# Nanobody designs against a DUF3572 domain-containing protein

The target was a DUF3572 domain-containing protein from Erythrobacteraceae.

Target sequence: MGDKYSYEKAFTIPQPPDSRFEDNSLSAQTLALAAIGWLVGDAERAERYMAMTGLDPDALRNGLADDAVLASILEFLTNYEPDLIKAAEALATTPEEIVAAHQELAQ

Starting nanobody, numbered sequentially along the chain: EVQLVESGGGVVQPGGSLRLSCAASGFDFSRNDMYWYRQAAGIERELIAAILNLELIYYVDSVKGRFTISRDNSENTMYLQMNSLRAEDTGLYYCARTRENSAFTFFRPPFIWGQGTLVTVSS

This is the structural model for those sequences.
Amino acid sequence: MGDKYSYEKAFTIPQPPDSRFEDNSLSAQTLALAAIGWLVGDAERAERYMAMTGLDPDALRNGLADDAVLASILEFLTNYEPDLIKAAEALATTPEEIVAAHQELAQ
Amino acid sequence: EVQLVESGGGVVQPGGSLRLSCAASGFDFSRNDMYWYRQAAGIERELIAAILNLELIYYVDSVKGRFTISRDNSENTMYLQMNSLRAEDTGLYYCARTRENSAFTFFRPPFIWGQGTLVTVSS
Repeated sequence: MGDKYSYEKAFTIPQPPDSRFEDNSLSAQTLALAAIGWLVGDAERAERYMAMTGLDPDALRNGLADDAVLASILEFLTNYEPDLIKAAEALATTPEEIVAAHQELAQ
Repeated sequence: EVQLVESGGGVVQPGGSLRLSCAASGFDFSRNDMYWYRQAAGIERELIAAILNLELIYYVDSVKGRFTISRDNSENTMYLQMNSLRAEDTGLYYCARTRENSAFTFFRPPFIWGQGTLVTVSS
């Protein structure tokens, strides 16, 4: 109520962020970061991932801004359907979106 | 009802510091990855930091070394300590949560956002 008029007086009225109006897309980067968060919550899964990629925990921690690291998480999921299905459920998305996000990051 | 409320923005001189807070309610904060975004005028919203499960932390290169994300699960609050602020850090800062919460299975918005807190860096 009172807060609206104060920022209007500050010159221009910025458009509200589109996300408050239900943007249905999830960026491939954000999906991969969320997948990493889910993956490290299970020690056996995390160990399989690190063994497959050759990354150690420090390399993973330091590589979260690297698209190759992000793509490798999604590749790991797409290569083992039981994990892919569980990740999709935990992330409130679909296996198809995870596969598409992998393809986007691997370009 | 899920709510995220940002605070701590303000006007500072270049080189100054601010600490932003994101107070969360309506979900299990400790089990959710949390994100900071910012939006400068005329630019689309940019992911700048995230704190993931087991304290894995992401920073975009432009803020790495200057900003520190943290969380206090007992207070359901995430923080962003911003040091060595520059004019280009001016913008509206939002905290966000991704669609990991199953309570929203019928709709899949990519994010749940707060209202934002304004940071202005000017001399």

All structures and effects described here were computed, and none was measured experimentally.

## N53->W and R108->F

With N53->W and R108->F on the binder, predicted affinity decreased relative to the starting design, which was retained. N53 in CDR1 had hydrogen-bonded to the backbone of target G37, while R108 in CDR3 had hydrogen-bonded to target T93 and formed a salt bridge with E97. The variant could not be placed reliably, perhaps because aromatic rings were poor substitutes for these polar groups.

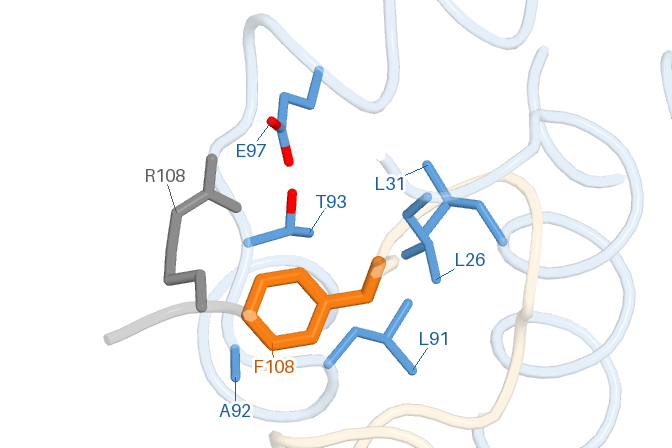
R108->F overlaid on the earlier pose near target T93 and E97, with the old side chain gray, the new one orange and target residues blue. Here and below, any dashes link polar atoms that lie close in one sampled model; only those that persist from model to model count as bonds in the text.

## L56->I and E100->D

By the model's reckoning, the L56->I, E100->D variant was a weaker binder than the starting design. L56 in CDR2 had rested against target V40 and R61, whereas E100 in CDR3 had no stable contact. No dependable pose emerged, so a poor fit of isoleucine's branched shape was only a possibility.

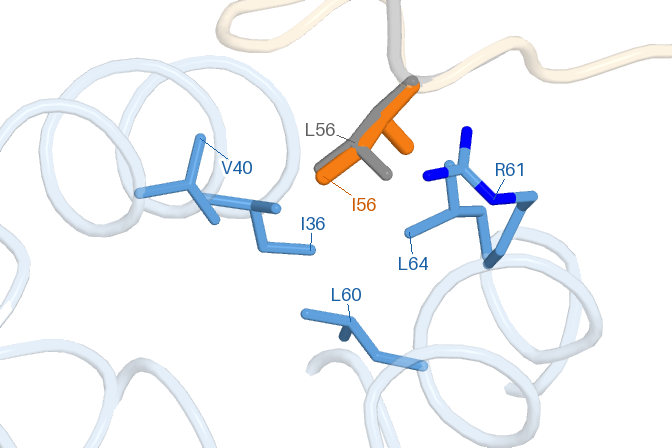
L56->I overlaid on the earlier pose near target V40 and R61.

## D33->Q and P109->N

According to the prediction, the D33->Q, P109->N variant bound the target far better than the starting design, and both changes were carried forward. D33 in CDR1 had only grazed target A34 and G37. Q33 hydrogen-bonded to the A34 backbone and lay against G37, suggesting that a longer, neutral amide suited this helix. In CDR3, position 109 lost a faint contact with target N24. The pose shifted, and binder W113 met target R20. Neither change was tested alone.

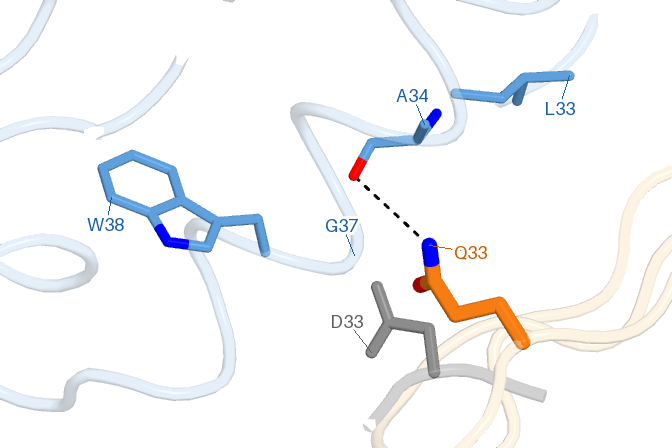
D33->Q beside target A34 and G37.

## F107->V and P110->K

The F107->V, P110->K variant's predicted affinity decreased relative to the best design so far. In CDR3, position 107 had no stable contact with either side chain. P110 had brushed target D23, whereas K110 lay against target L26 and formed a salt bridge with E97. Binder W113 lost target R20, however, and the added contacts brought no net benefit.

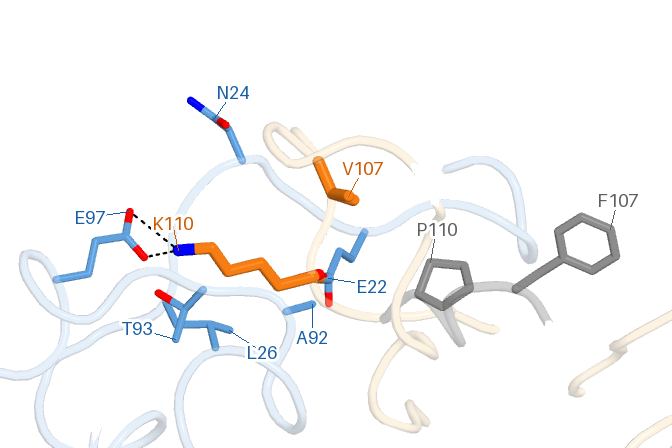
P110->K and F107->V near target L26 and E97, with the old binder overlaid on the new pose.

## Y58->H and E100->L

In the Y58->H, E100->L variant, modelled recognition of the target was far poorer than in the best design so far. Y58 in CDR2 had hydrogen-bonded to target Q29 and packed against L33, L64 and A65, while binder E100 had skimmed target A90 to A92. No reliable pose was found. The smaller, more polar histidine may have covered the nonpolar patch less well.

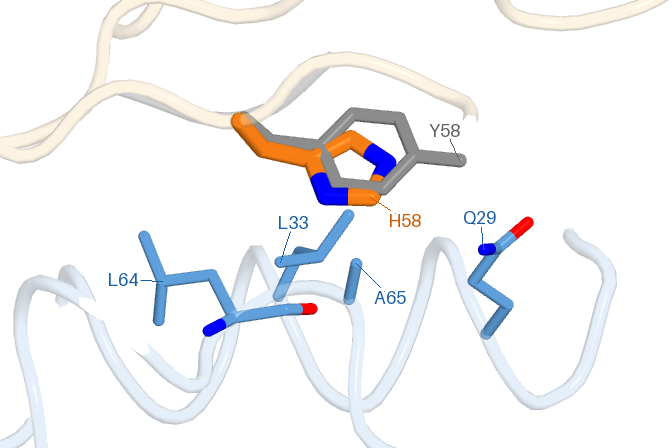
Y58->H overlaid on the earlier pose near target Q29, L33, L64 and A65.

## L54->V and L56->Y

With L54->V and L56->Y in CDR2, computed affinity fell below that of the best design so far. V54 lost leucine's contact with target V40, while Y56 kept target V40 and R61 and added L60. In the shifted pose, binder E55 paired with target R61, but binder Q33 and N53 both lost their contacts with target G37. That loss may have outweighed the gains.

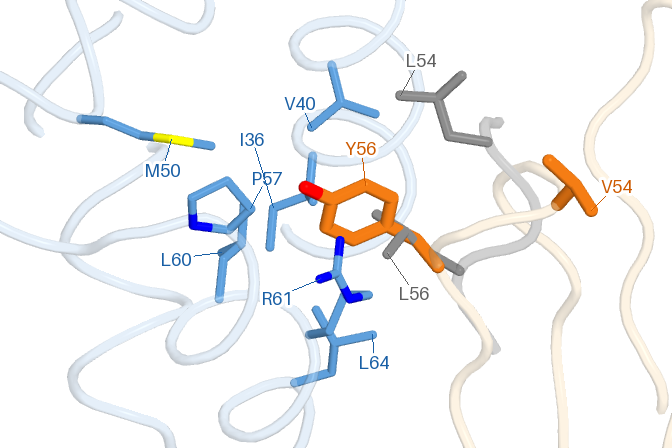
L56->Y and L54->V near target V40, L60 and R61.

## T98->I and N101->P

The model rated the T98->I, N101->P variant a stronger binder than the best design so far, and both CDR3 changes were carried forward. T98 had only grazed target L26 and A34, whereas I98 packed against target L91, plausibly a favorable hydrophobic pairing. P101 lay against target E89, replacing N101's packing and backbone hydrogen bond with target A90. As the pose shifted, binder R45 gained target F21 and binder P110 gained target L26, while binder W113 left target R20. The two changes' contributions could not be separated.

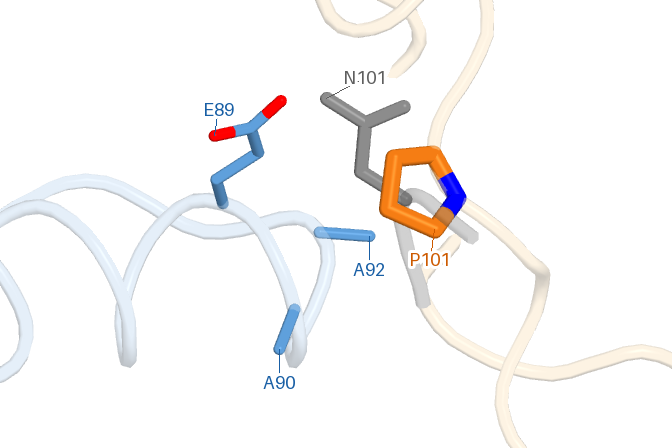
N101->P beside target E89, A90 and A92.

## Q33->F and Y58->F

The Q33->F, Y58->F variant was predicted to bind far worse than the best design so far. It could not be positioned with confidence. Phenylalanine lacks the groups through which binder Q33 and Y58 had hydrogen-bonded to the target's A34 backbone and Q29, so one or both bonds may have mattered.

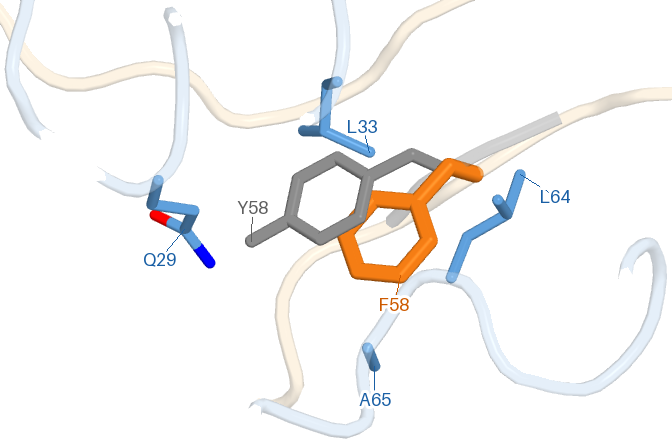
Y58->F overlaid on the earlier pose near target Q29 and L33.

## Y58->N and F107->I

The Y58->N, F107->I variant's computed affinity fell far below that of the best design so far. N58 kept target L33 and hydrogen-bonded to the L64 backbone, but lost Q29 and A65. Binder I107 gained target T94, and binder L56 gained target L64. These additions may have been too little to replace tyrosine's broad ring and hydroxyl.

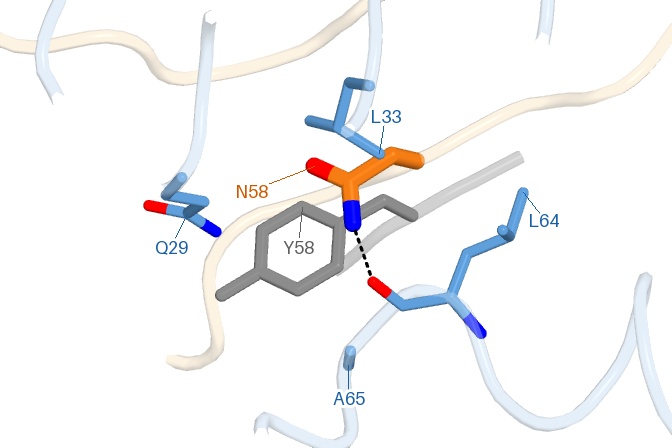
Y58->N among target Q29, L33, L64 and A65.

## L54->T and L56->E

In the L54->T, L56->E variant, predicted recognition was much poorer than in the best design so far. Both leucines had covered target V40, and L56 had also touched target R61. No trustworthy pose emerged. Polar side chains probably suited this patch poorly, even with an arginine nearby for glutamate to pair with.

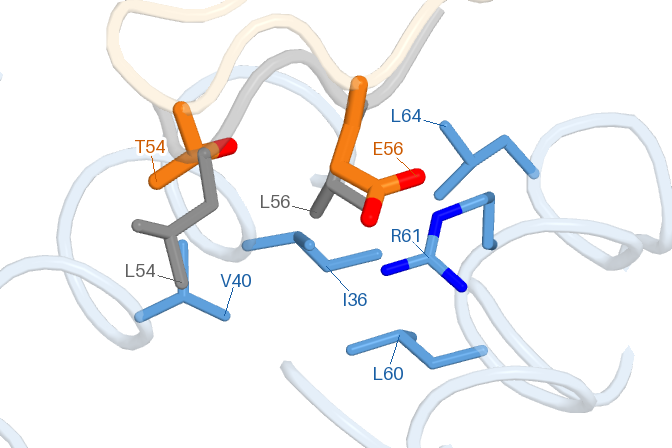
L56->E and L54->T overlaid on the earlier pose near target V40 and R61.

## Y35->H and F107->V

With Y35->H and F107->V on the binder, modelled affinity decreased sharply relative to the best design so far. Position 35 in CDR1 traded a marginal contact with target A34 for one with T30, and binder position 107 still had no steady partner. The pose moved, bringing binder P110 onto target A92 and breaking the hydrogen bond from framework Y37 to target T30. The cost may therefore have been indirect.

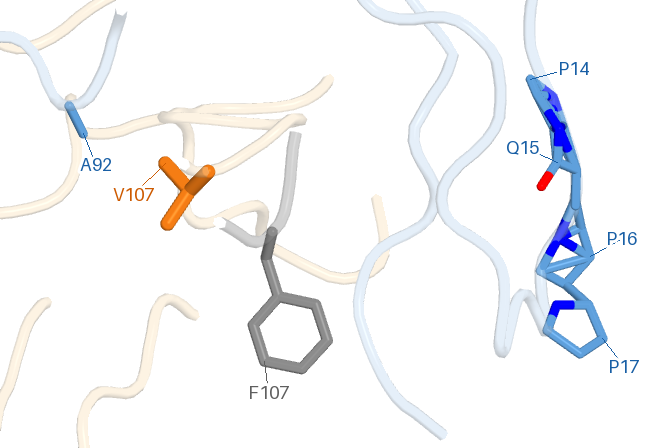
F107->V with target P14 to P17 and A92.

## I98->A and F107->Q

By the model's reckoning, the I98->A, F107->Q variant was a much weaker binder than the best design so far. A98 lost isoleucine's contact with target L91, Q107 made no lasting contact, and the pose shifted. This was consistent with a need for hydrophobic bulk at position 98, although replacing F107 may also have disturbed CDR3.

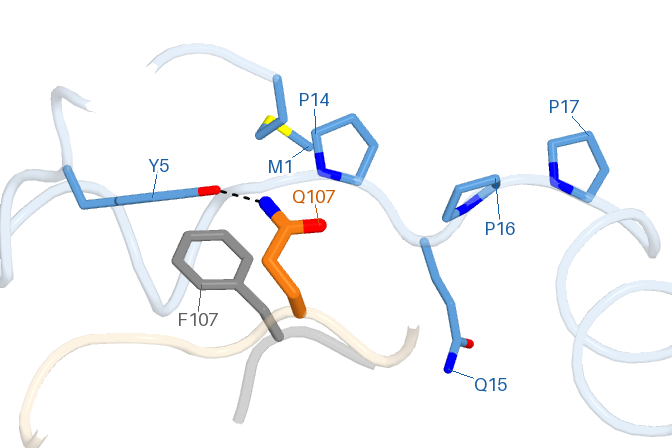
F107->Q with target M1, Y5 and P14 to P17.

## R108->Q and F111->Q

According to the prediction, the R108->Q, F111->Q variant bound far worse than the best design so far. Neutral Q108 lost the salt bridge to target E97. Also in CDR3, Q111 kept target L26 but lost T30, and in the altered pose framework R45 left target F21. Loss of charge, reduced packing or both could have been responsible.

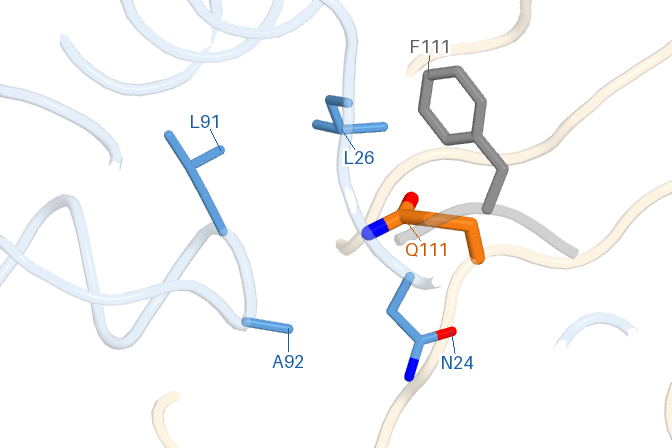
F111->Q near target N24 and L26, with the old binder overlaid on the new pose.

## L56->D and P101->H

The L56->D, P101->H variant's expected affinity dropped steeply from that of the best design so far. L56 had packed against target V40 and R61, and P101 against target E89. The variant had no reliable pose, but a short, charged aspartate seemed ill suited to leucine's packing role.

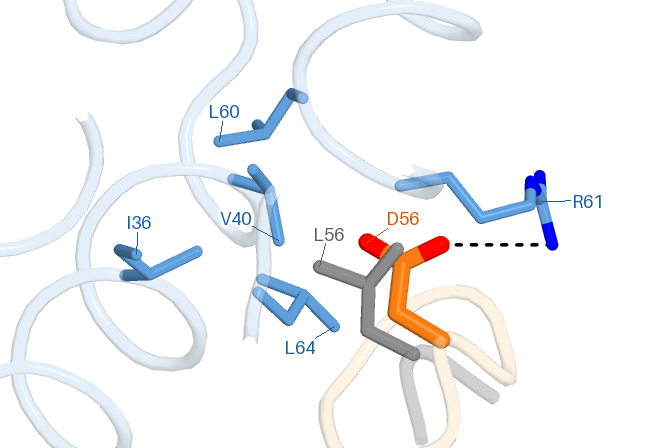
L56->D with target I36, V40 and R61.

## Q33->N and F107->V

In the Q33->N, F107->V variant, computed recognition was far poorer than in the best design so far. N33 still touched target G37 but lacked the hydrogen bond to the A34 backbone, while V107 merely brushed target A92. The pose shifted, and binder R45 lost target F21. The shorter amide may have seated the binder differently, though its effect was not isolated.

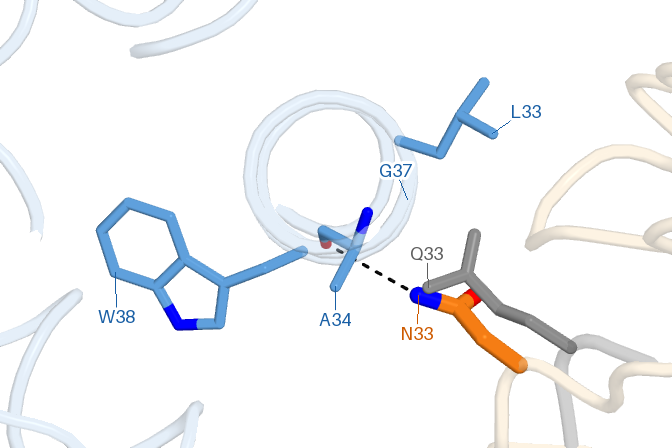
Q33->N beside target A34 and G37.

## P110->K and F111->L

With P110->K and F111->L on the binder, predicted affinity roughly matched that of the best design so far, and the changes were not adopted. K110 kept target L26 and exchanged N24 for A92 and T93. L111 kept target L26 but lost T30, and binder R45 left target F21. Gains and losses apparently balanced.

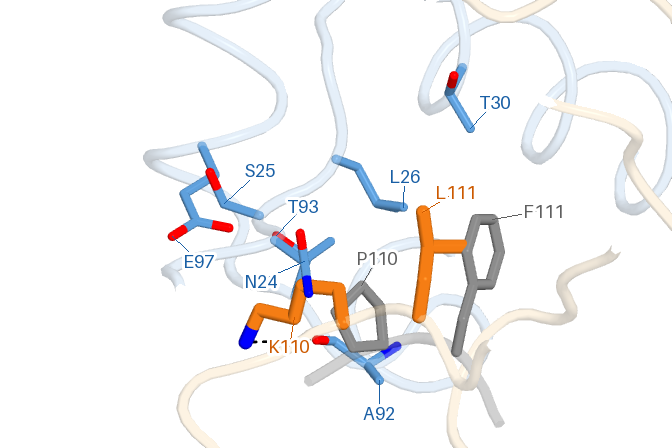
P110->K and F111->L near target L26, T30, A92 and T93.

## L56->D and P101->I

The model judged the L56->D, P101->I variant a far weaker binder than the best design so far. Without a dependable pose, the fate of the contacts with target V40, R61 and E89 was unknown. Aspartate at binder position 56 was again a plausible cause, but both designs containing it had also lost P101.

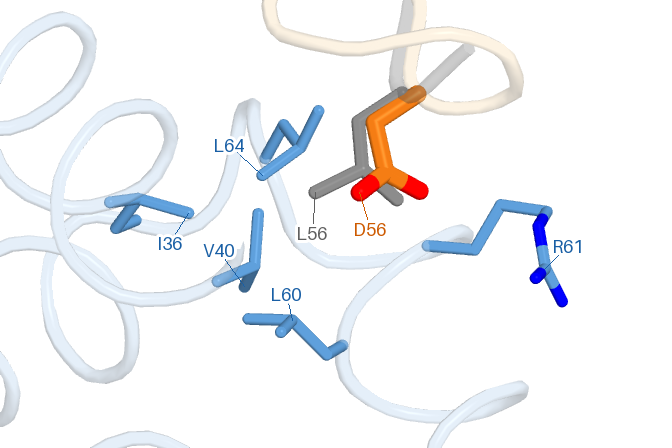
L56->D overlaid on the earlier pose near target V40 and R61.

## Q33->N and P101->K

The Q33->N, P101->K variant was predicted to bind much worse than the best design so far. This time N33 preserved both the hydrogen bond to the target A34 backbone and the contact with G37, and K101 still touched target E89. Apart from a shifted pose and binder R45 leaving target F21, the contacts did little to explain so large a drop. Proline's rigidity may have helped to shape CDR3.

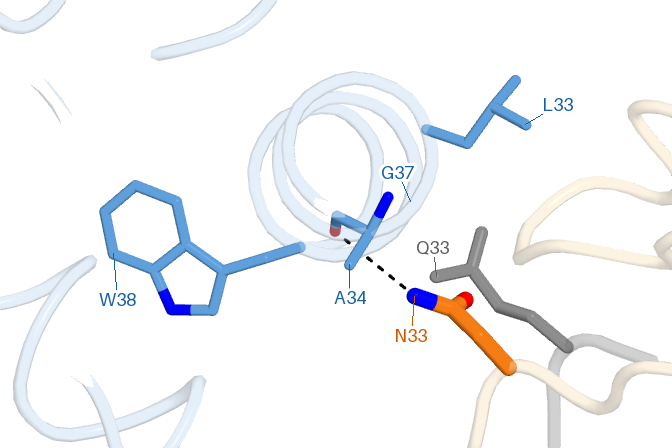
Q33->N with target L33, A34, G37 and W38.

## Y58->W and R99->W

The Y58->W, R99->W variant's modelled affinity decreased greatly relative to the best design so far. W58 packed against target Q29, L33 and L64, hydrogen-bonding to the L64 backbone instead of Q29. In CDR3, R99 had grazed target A90, whereas W99 bonded to its backbone and packed against target W38, A90 and L91. However, the pose shifted, and binder Y37, R45 and I98 lost target T30, F21 and L91, respectively. The bulky rings seemingly made their contacts at the expense of existing ones.

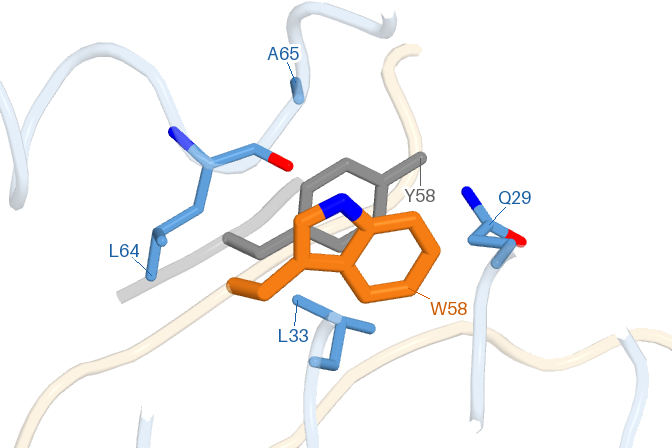
Y58->W among target Q29, L33, L64 and A65.

## The final design and what the predictions favored

The best design overall carried D33->Q, T98->I, N101->P and P109->N. It was predicted to bind far better than the starting design, with moderate confidence in its interface.

Final sequence: EVQLVESGGGVVQPGGSLRLSCAASGFDFSRNQMYWYRQAAGIERELIAAILNLELIYYVDSVKGRFTISRDNSENTMYLQMNSLRAEDTGLYYCARIREPSAFTFFRNPFIWGQGTLVTVSS

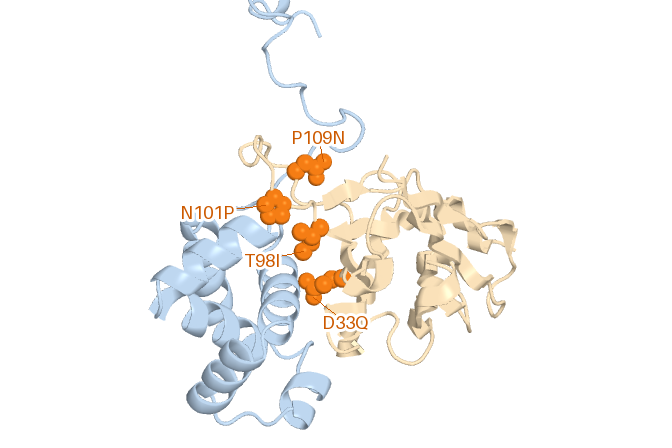
The final complex, with the target pale blue, the binder pale orange and the side chains that differ from the start as orange spheres.

Because changes came in pairs, preferences at single positions remained inferences. Along the target's helical stretch from Q29 to G37, the predictions favored neutral hydrogen-bonding side chains on the binder: Q33 and N53 for the backbone of target A34 and G37, Y37 for target T30, and Y58 for target Q29. The Y58 ring also covered target L33, L64 and A65, while binder leucines 52, 54 and 56 supplied nonpolar packing around target L33 and V40.

In CDR3, the predictions favored hydrophobic I98 against target L91, P101 against target E89, positively charged R108 opposite target E97, and P110 and F111 over target L26, where a lysine and leucine pair did about as well. Framework R45 and W113 both lay against target F21.

The predictions argued against acidic or differently shaped residues at binder position 56, substitutes for Y58, shortening Q33, and removing P101 or the charge of R108. Every design that replaced F107 also fared worse, although that residue had no steady target contact. Added bulk or a new salt bridge was not favored when established contacts were lost along with it.